Side-chain replacements in a minibinder against nitrogen regulatory protein P-II

The target was P-II, a signalling protein that regulates nitrogen metabolism. Its site combined a largely hydrophobic sheet surface with an exposed strand edge available for backbone hydrogen bonding.

Target sequence: MQGYKLIAAIVPKGAAGRVMDAAREAGAEGGTILMARGTGVHEARRFFGITISSERELIVILTEQEKREAILDAVVRAGRLDEPARGIAFVLAVEEVTGIVHREEG

Starting binder, 65 residues: SAFELAAKVYKGAAEQAFGYDAELEMISPTRARIRLRSKKTGKRYILDLIYKDGIVDIEFTYDNN

Predicted structure:
Amino acid sequence: MQGYKLIAAIVPKGAAGRVMDAAREAGAEGGTILMARGTGVHEARRFFGITISSERELIVILTEQEKREAILDAVVRAGRLDEPARGIAFVLAVEEVTGIVHREEG
Amino acid sequence: SAFELAAKVYKGAAEQAFGYDAELEMISPTRARIRLRSKKTGKRYILDLIYKDGIVDIEFTYDNN
């Protein structure tokens, strides 16, 4: 889909609801939330946006490109993702994940 | 599927935020592997993803070979 992007965020367990609420206030129409957890070497904890092994929530939001910046800002602020080891947010191209997003309605 | 979406997100995170070259292989509906190479250090790693009971379990290990 031209003009659309996916915003992905990996946040601490329990934060996804607050983050999704903030995203909706910024213009997001909805998203998918998944539970994930990680183990392994020390670098794995930095990959999940924390310095310890813990459970995480993954949030994926499909948005129009023109809303992308506002929604990403809301996600980062609500999740406090600019603080060390809290988590991460970033943008993905829709064509890479389009078929998967359509299946997961919850 | 929710699992394939999660696998692609972790691949994207590795590439866009953590400075890796990443290749994703979907092994089955419940298993995936992401092979990583750090652009900074050249070290190689593996993410093994296992989907069970609505949770994506991720094991991050060295790829010594």
């Amino acid at each position: 889909m031209q003009g659309y992007k996916l915003i992905a965020a990996i946040v601490p367990k329990g934060a996804a609801g607050r983050v999704m609420d903030a995203a909706r206030e910024a213009g997001a129409e909805g998203g998918t939330i998944l539970m994930a957890r990680g183990t392994g070497v020390h670098e794995a904890r930095r990959f999940f946006g924390i310095t310890i092994s813990s459970e995480r929530e993954l949030i994926v939001i499909l948005t129009e490109q023109e809303k992308r910046e506002a929604i990403l800002d809301a996600v980062v602020r609500a999740g406090r993702l600019d603080e060390p080891a809290r988590g991460i947010a970033f943008v993905l191209a829709v064509e890479e994940v389009t078929g998967i997003v359509h299946r997961e309605e919850g | 599927s929710a699992f394939e979406l999660a696998a692609k997100v972790y691949k994207g995170a590795a590439e866009q935020a953590f400075g890796y070259d990443a290749e994703l292989e979907m092994i089955s509906p419940t298993r995936a592997r992401i092979r990583l190479r750090s652009k900074k250090t050249g070290k190689r790693y593996i993410l093994d993803l296992i989907y069970k009971d609505g949770i994506v379990d991720i094991e991050f290990t060295y790829d010594n070979n």

The binder's first helix lay across the sheet, resting L5, V9, Y10, A13 and F18 on the target. Its fourth strand paired through V56, V58's precursor I58, and F60 with the target's backbone from M35 to V41. Each mutant was made from and compared with the baseline, the best design up to that point. All structures and binding outcomes here were computed predictions, not measurements.

1. G12I with I58T was expected to give a weaker binder and was not kept. Binder G12, in the helix, had grazed target F90 and L92, while binder I58 had paired with the backbone of target R37 and T39. The mutant could not be placed reliably, so crowding at position 12 and added polarity at 58 were only possible explanations.

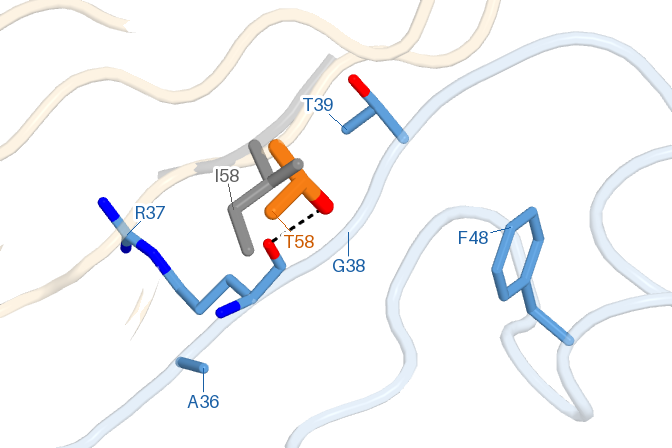
Binder replacement I58T near target R37, G38 and T39, with the old side chain gray, the new one orange and target residues blue. Throughout, dashed lines are the polar contacts of just the one model drawn; the text goes by what most predictions agree on, which may be fewer bonds.

2. For Y20K with G54W, the predicted effect was strongly negative, and the baseline stood. Binder Y20, in the first strand, had made no lasting target contact, and loop residue G54 had only brushed target M35. No dependable complex emerged. The loop may have needed glycine's flexibility, but the contacts did not explain the result.

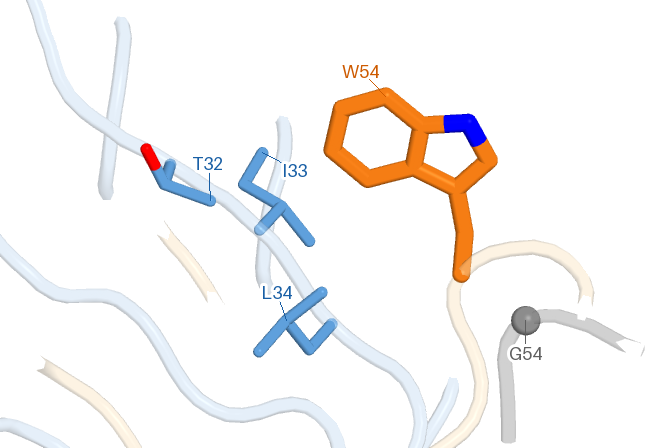
Binder replacement G54W beside target T32, I33 and L34.

3. F18W with D57H was predicted to stabilize the complex, and this mutant became the baseline. In the binder's helix, F18 had touched target F47 and I88, whereas the larger tryptophan reached target I10, F48, T51 and I88. On the binder's fourth strand, histidine gave up the salt bridge from D57 to target R37. Broader hydrophobic contact plausibly outweighed that loss, though neither replacement was tested alone.

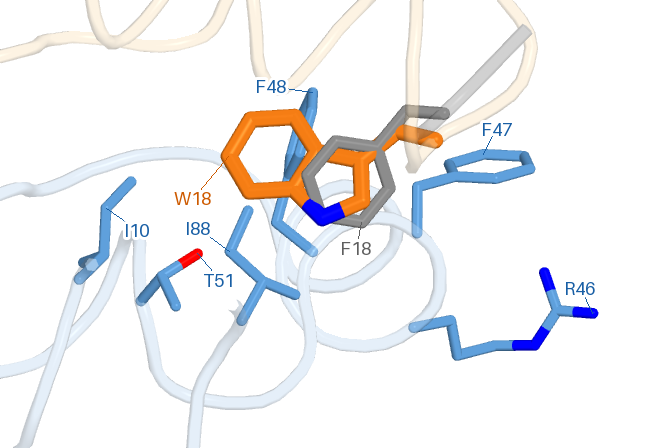
Binder replacement F18W among target I10, F47, F48, T51 and I88.

4. A17K made the design more likely to bind, by the model, and was carried forward. Alanine at this helix position had reached only target I88. Lysine lay against target I88 and F90 and hydrogen-bonded to the backbone of A89. It probably suited the spot because its long hydrocarbon stem could cover nonpolar surface while its amino group found a polar partner.

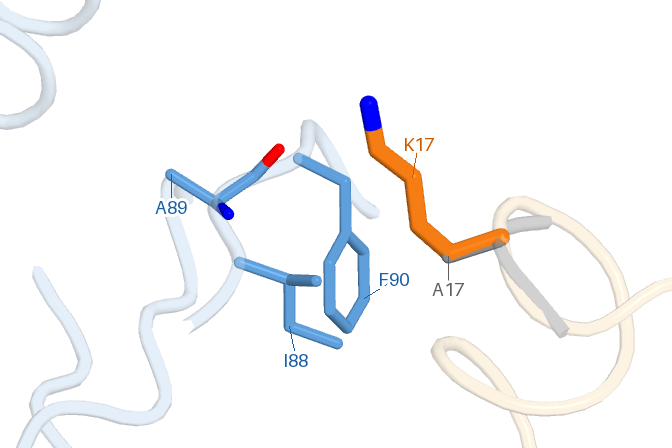
Binder replacement A17K beside target I88, A89 and F90.

5. The mutant carrying A2L, L5A, A13L and I55Y was expected to be a much weaker binder and was dropped. Binder L5 had nestled among target T32, L34, V60 and I100. Binder A2 had skimmed target L34, A13 had faced target F90, and I55 had covered target M35 and A36. With no trustworthy placement, lost packing at position 5 could not be separated from crowding by the larger side chains.

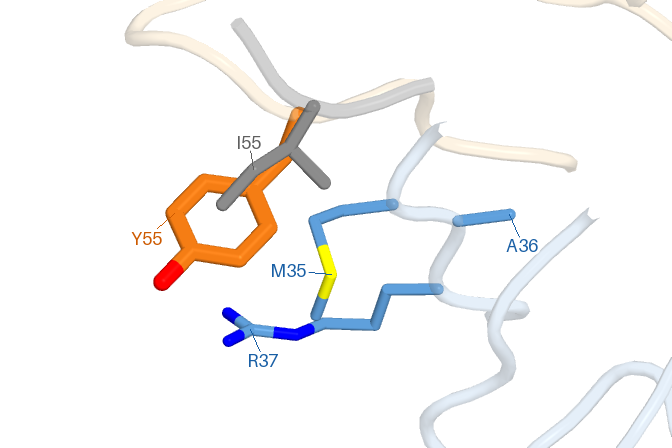
Binder replacement I55Y, overlaid on the earlier pose, near target M35, A36 and R37.

6. V56T was predicted to destabilize the complex greatly, so valine stayed. Binder V56 had formed backbone hydrogen bonds with target M35 and R37 and rested against A36; the mutant had no convincing binding position. Threonine is nearly the same shape but swaps a methyl group for a hydroxyl, suggesting that this part of the strand pairing needed a nonpolar side chain.

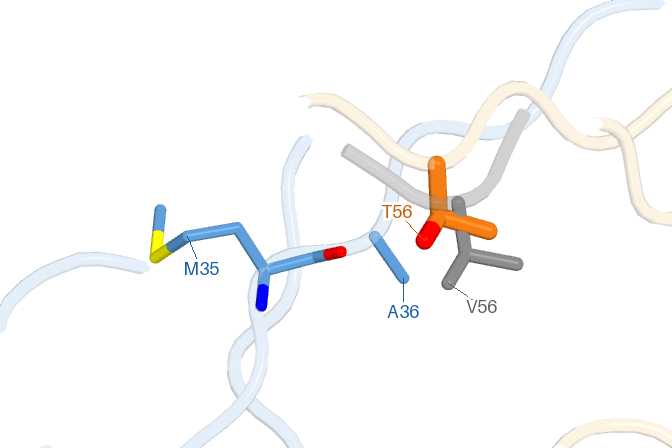
Binder replacement V56T, superimposed on the earlier pose, beside target M35 and A36.

7. G12V left the design far less likely to bind, by the model, and was discarded. Valine pressed against target F90 and L92, which glycine had hardly reached. Other contacts rearranged: binder V9 moved from target I10 to L58, binder Y10 lost target L58, and binder Q16 lost its packing against target F90, although binder Y62 gained target E43. The added bulk probably disturbed how the helix sat on the sheet.

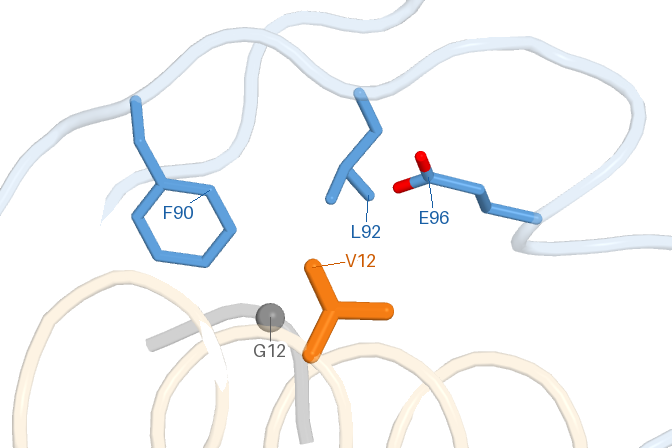
Binder replacement G12V facing target F90, L92 and E96.

8. Together, S1P, L5Y, I55V and I58D had a strongly negative predicted effect and were not retained. The binder shifted, and none of the replaced positions held a lasting target contact. Binder L5's hydrophobic packing vanished, as did I58's pairing with target R37 and T39, and binder F60 left target A44. A bulky ring at position 5 or a charge at 58 could each have been responsible.

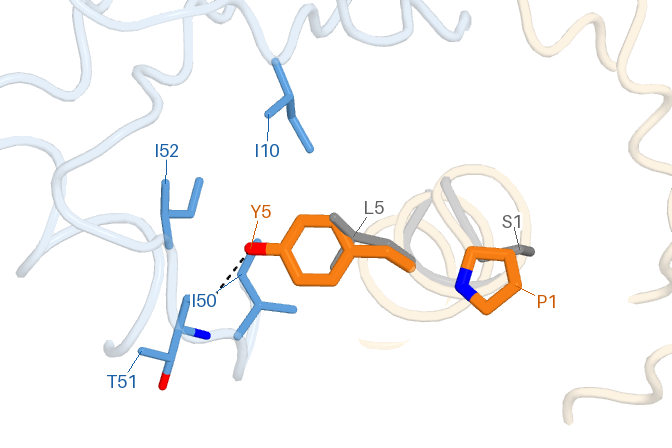
Binder replacements L5Y and S1P, with the old binder overlaid on the new pose, shown with target I10, I50, T51 and I52.

9. E4L with I58V was expected to yield a stronger binder and became the baseline. In the binder's helix, L4 lost the contact E4 had made with target I100. Binder V58 preserved the backbone pairing with target R37 and T39, though a further hydrogen bond to T39 disappeared, and binder Y62 gained contact with target E43. Valine kept the strand position nonpolar and branched, but the contacts did not clearly explain the gain.

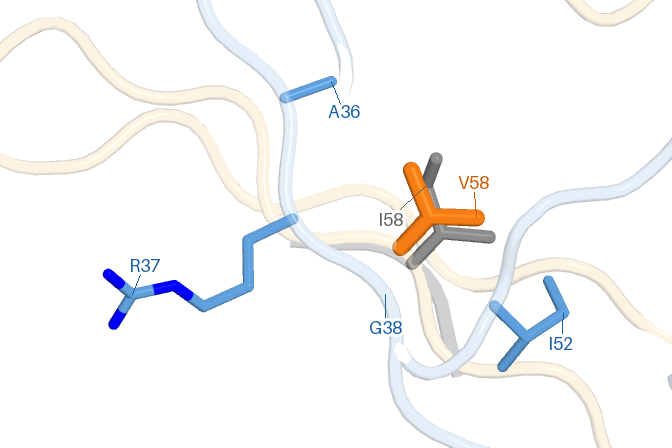
Binder replacement I58V near target A36, R37, G38 and I52.

10. K17V with W18F was predicted to destabilize the complex, leaving the baseline unchanged. Valine still touched target I88 and F90 but could not supply lysine's hydrogen bond to target A89. Phenylalanine kept target I88 and traded I10 for F47 and F48. Either loss may have mattered, in keeping with the earlier gains at this end of the helix.

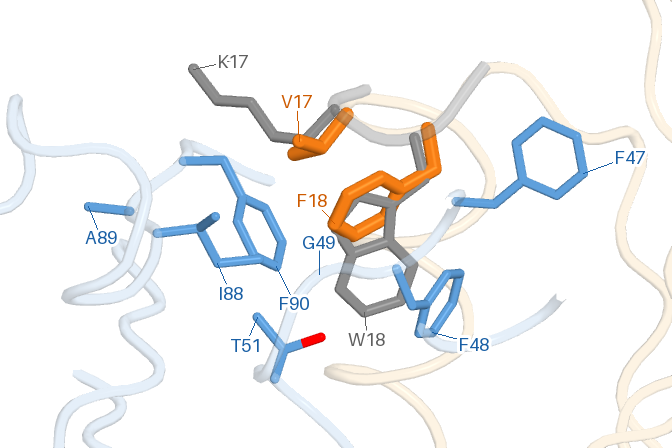
Binder replacements W18F and K17V near target F47, F48, I88, A89 and F90.

11. With K8Q, Q16L, K17L and V56D, the design was much less likely to bind, by the model, and was set aside. Binder K8, Q16 and K17 had hydrogen-bonded to the target backbone at E96, V91 and A89, respectively. Leucine side chains cannot make such bonds, and aspartate put a charge where even threonine had fared badly. Both were plausible causes, but no reliable complex was obtained.

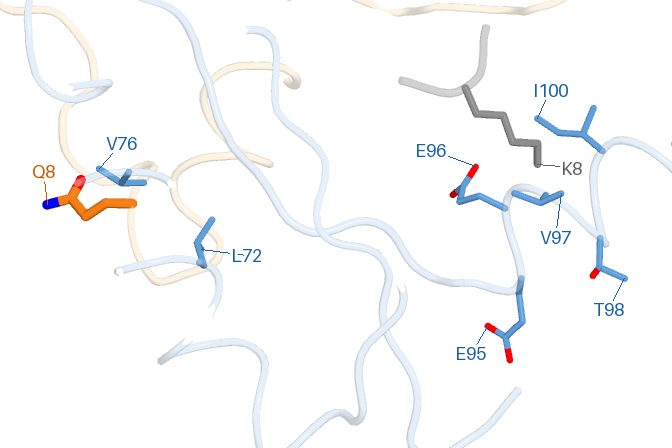
Binder replacement K8Q, overlaid on the earlier pose, near target E96, V97 and I100.

12. The predicted effect of A6R, V9F, K11R and E59Q was strongly negative, and none was kept. Binder V9 had fitted against target A8 and I10, with binder A6 just reaching target L34 and L58. Binder K11 had no regular partner, and E59 only grazed target T39. The mutant's placement was uncertain, but large side chains at 6 and 9 may have crowded the helix's inner face.

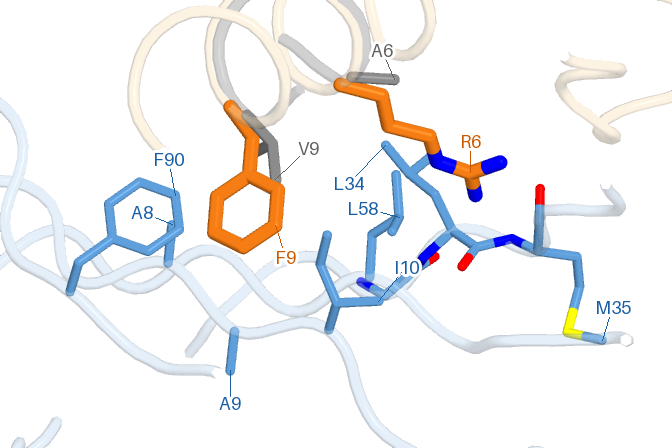
Binder replacements V9F and A6R, placed on the earlier pose, near target A8, I10, L34 and L58.

13. L5F, K17I, L24H and G54A were expected to make a far weaker binder and were rejected. Binder F5 kept target V60 but exchanged T32 for I100. Binder I17 retained target F90 while losing I88 and the hydrogen bond to A89. Binder position 24 remained off the interface, and 54 still brushed target M35. The helix changes offered the most visible explanation, though effects on the binder's fold were also possible.

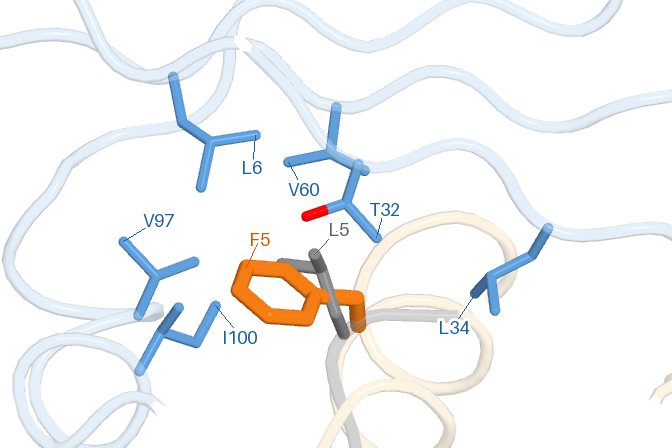
Binder replacement L5F among target T32, L34, V60 and I100.

14. A6M with L24W was predicted to destabilize the complex and was not adopted. Methionine reached target T32, I33, L34, L58 and V60, far more than alanine had, and binder A2 and Y51 also gained target L34. Binder W24, in the first strand, made no lasting target contact. The richer packing did not explain the outcome; methionine may have fitted with strain, or tryptophan may have disturbed the fold.

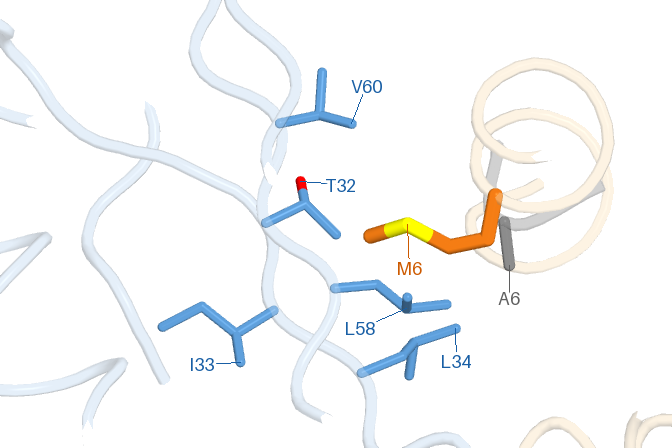
Binder replacement A6M beside target T32, I33, L34, L58 and V60.

15. A6H with L24V made binding far less likely, by the model, so the baseline held. Binder A6 had sat close to target L34 and L58, and the mutant found no credible binding position. A rigid, polar ring may have suited that hydrophobic patch less than flexible methionine did, although position 24 had again changed too.

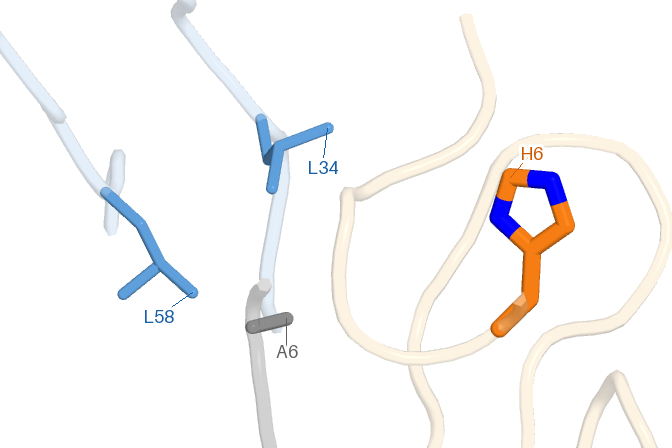
Binder replacement A6H, superimposed on the earlier pose, near target L34 and L58.

16. A7V, K8R, Y20F and Y62H had a positive predicted effect and were all retained. Binder F20 settled against target F48, whereas tyrosine had only skimmed target F47. Binder R8 still touched target E96 but lost lysine's hydrogen bond there and its contact with target V97. Binder H62 loosened contact with target V41 and E43, losing the hydrogen bond to E43, and binder V7 stayed off the interface. Aromatic packing may have outweighed the losses, but no replacement was isolated.

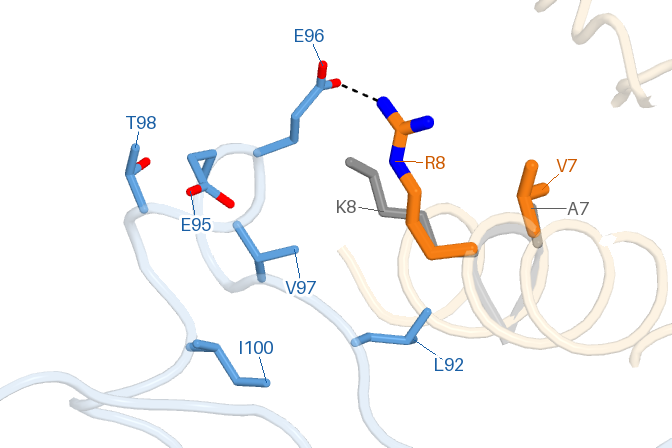
Binder replacements K8R and A7V near target E95, E96, V97 and I100.

Mutant 16 was the best design overall and was expected to be a much stronger binder than the start. It carried E4L, A7V, K8R, A17K, F18W, Y20F, D57H, I58V and Y62H.

Final binder: SAFLLAVRVYKGAAEQKWGFDAELEMISPTRARIRLRSKKTGKRYILDLIYKDGIVHVEFTHDNN

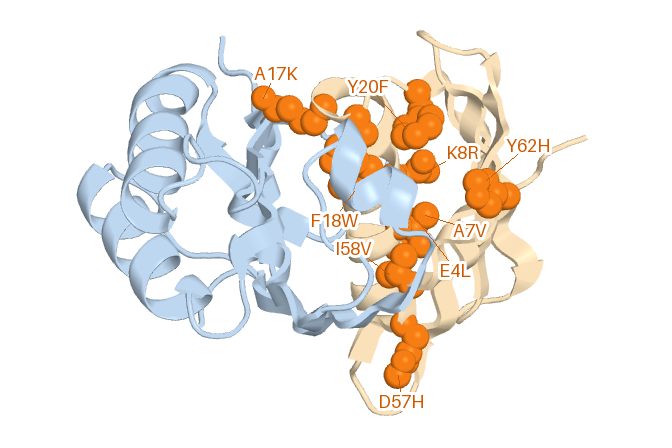
The final complex, with the target pale blue, the binder pale orange and side chains that differ from the start as orange spheres.

Along the target's strand edge, the predictions favored backbone pairing through nonpolar binder residues V56, V58 and F60, with binder K43 and Y45 making polar contacts to target E43 nearby. On the sheet, they favored a close-fitting helix with aliphatic L5 and V9, aromatic Y10, and small residues at 6, 12 and 13. Larger groups suited the helix's end and the strand after it: binder Q16 bonded to the backbone of target V91, W18 and F20 met target F48, and K17 covered target I88 and F90. Lysine at 17 was the only gain shown in isolation, although its hydrogen bond was absent from the final model.

The clearest things to avoid were polarity at binder position 56 and bulk at 12, each tested alone. Combined mutants also argued, less firmly, against resizing L5, enlarging A6 or V9, and making position 58 polar. Overall, the predictions favored preserving the fit of the helix and strand over simply adding contacts.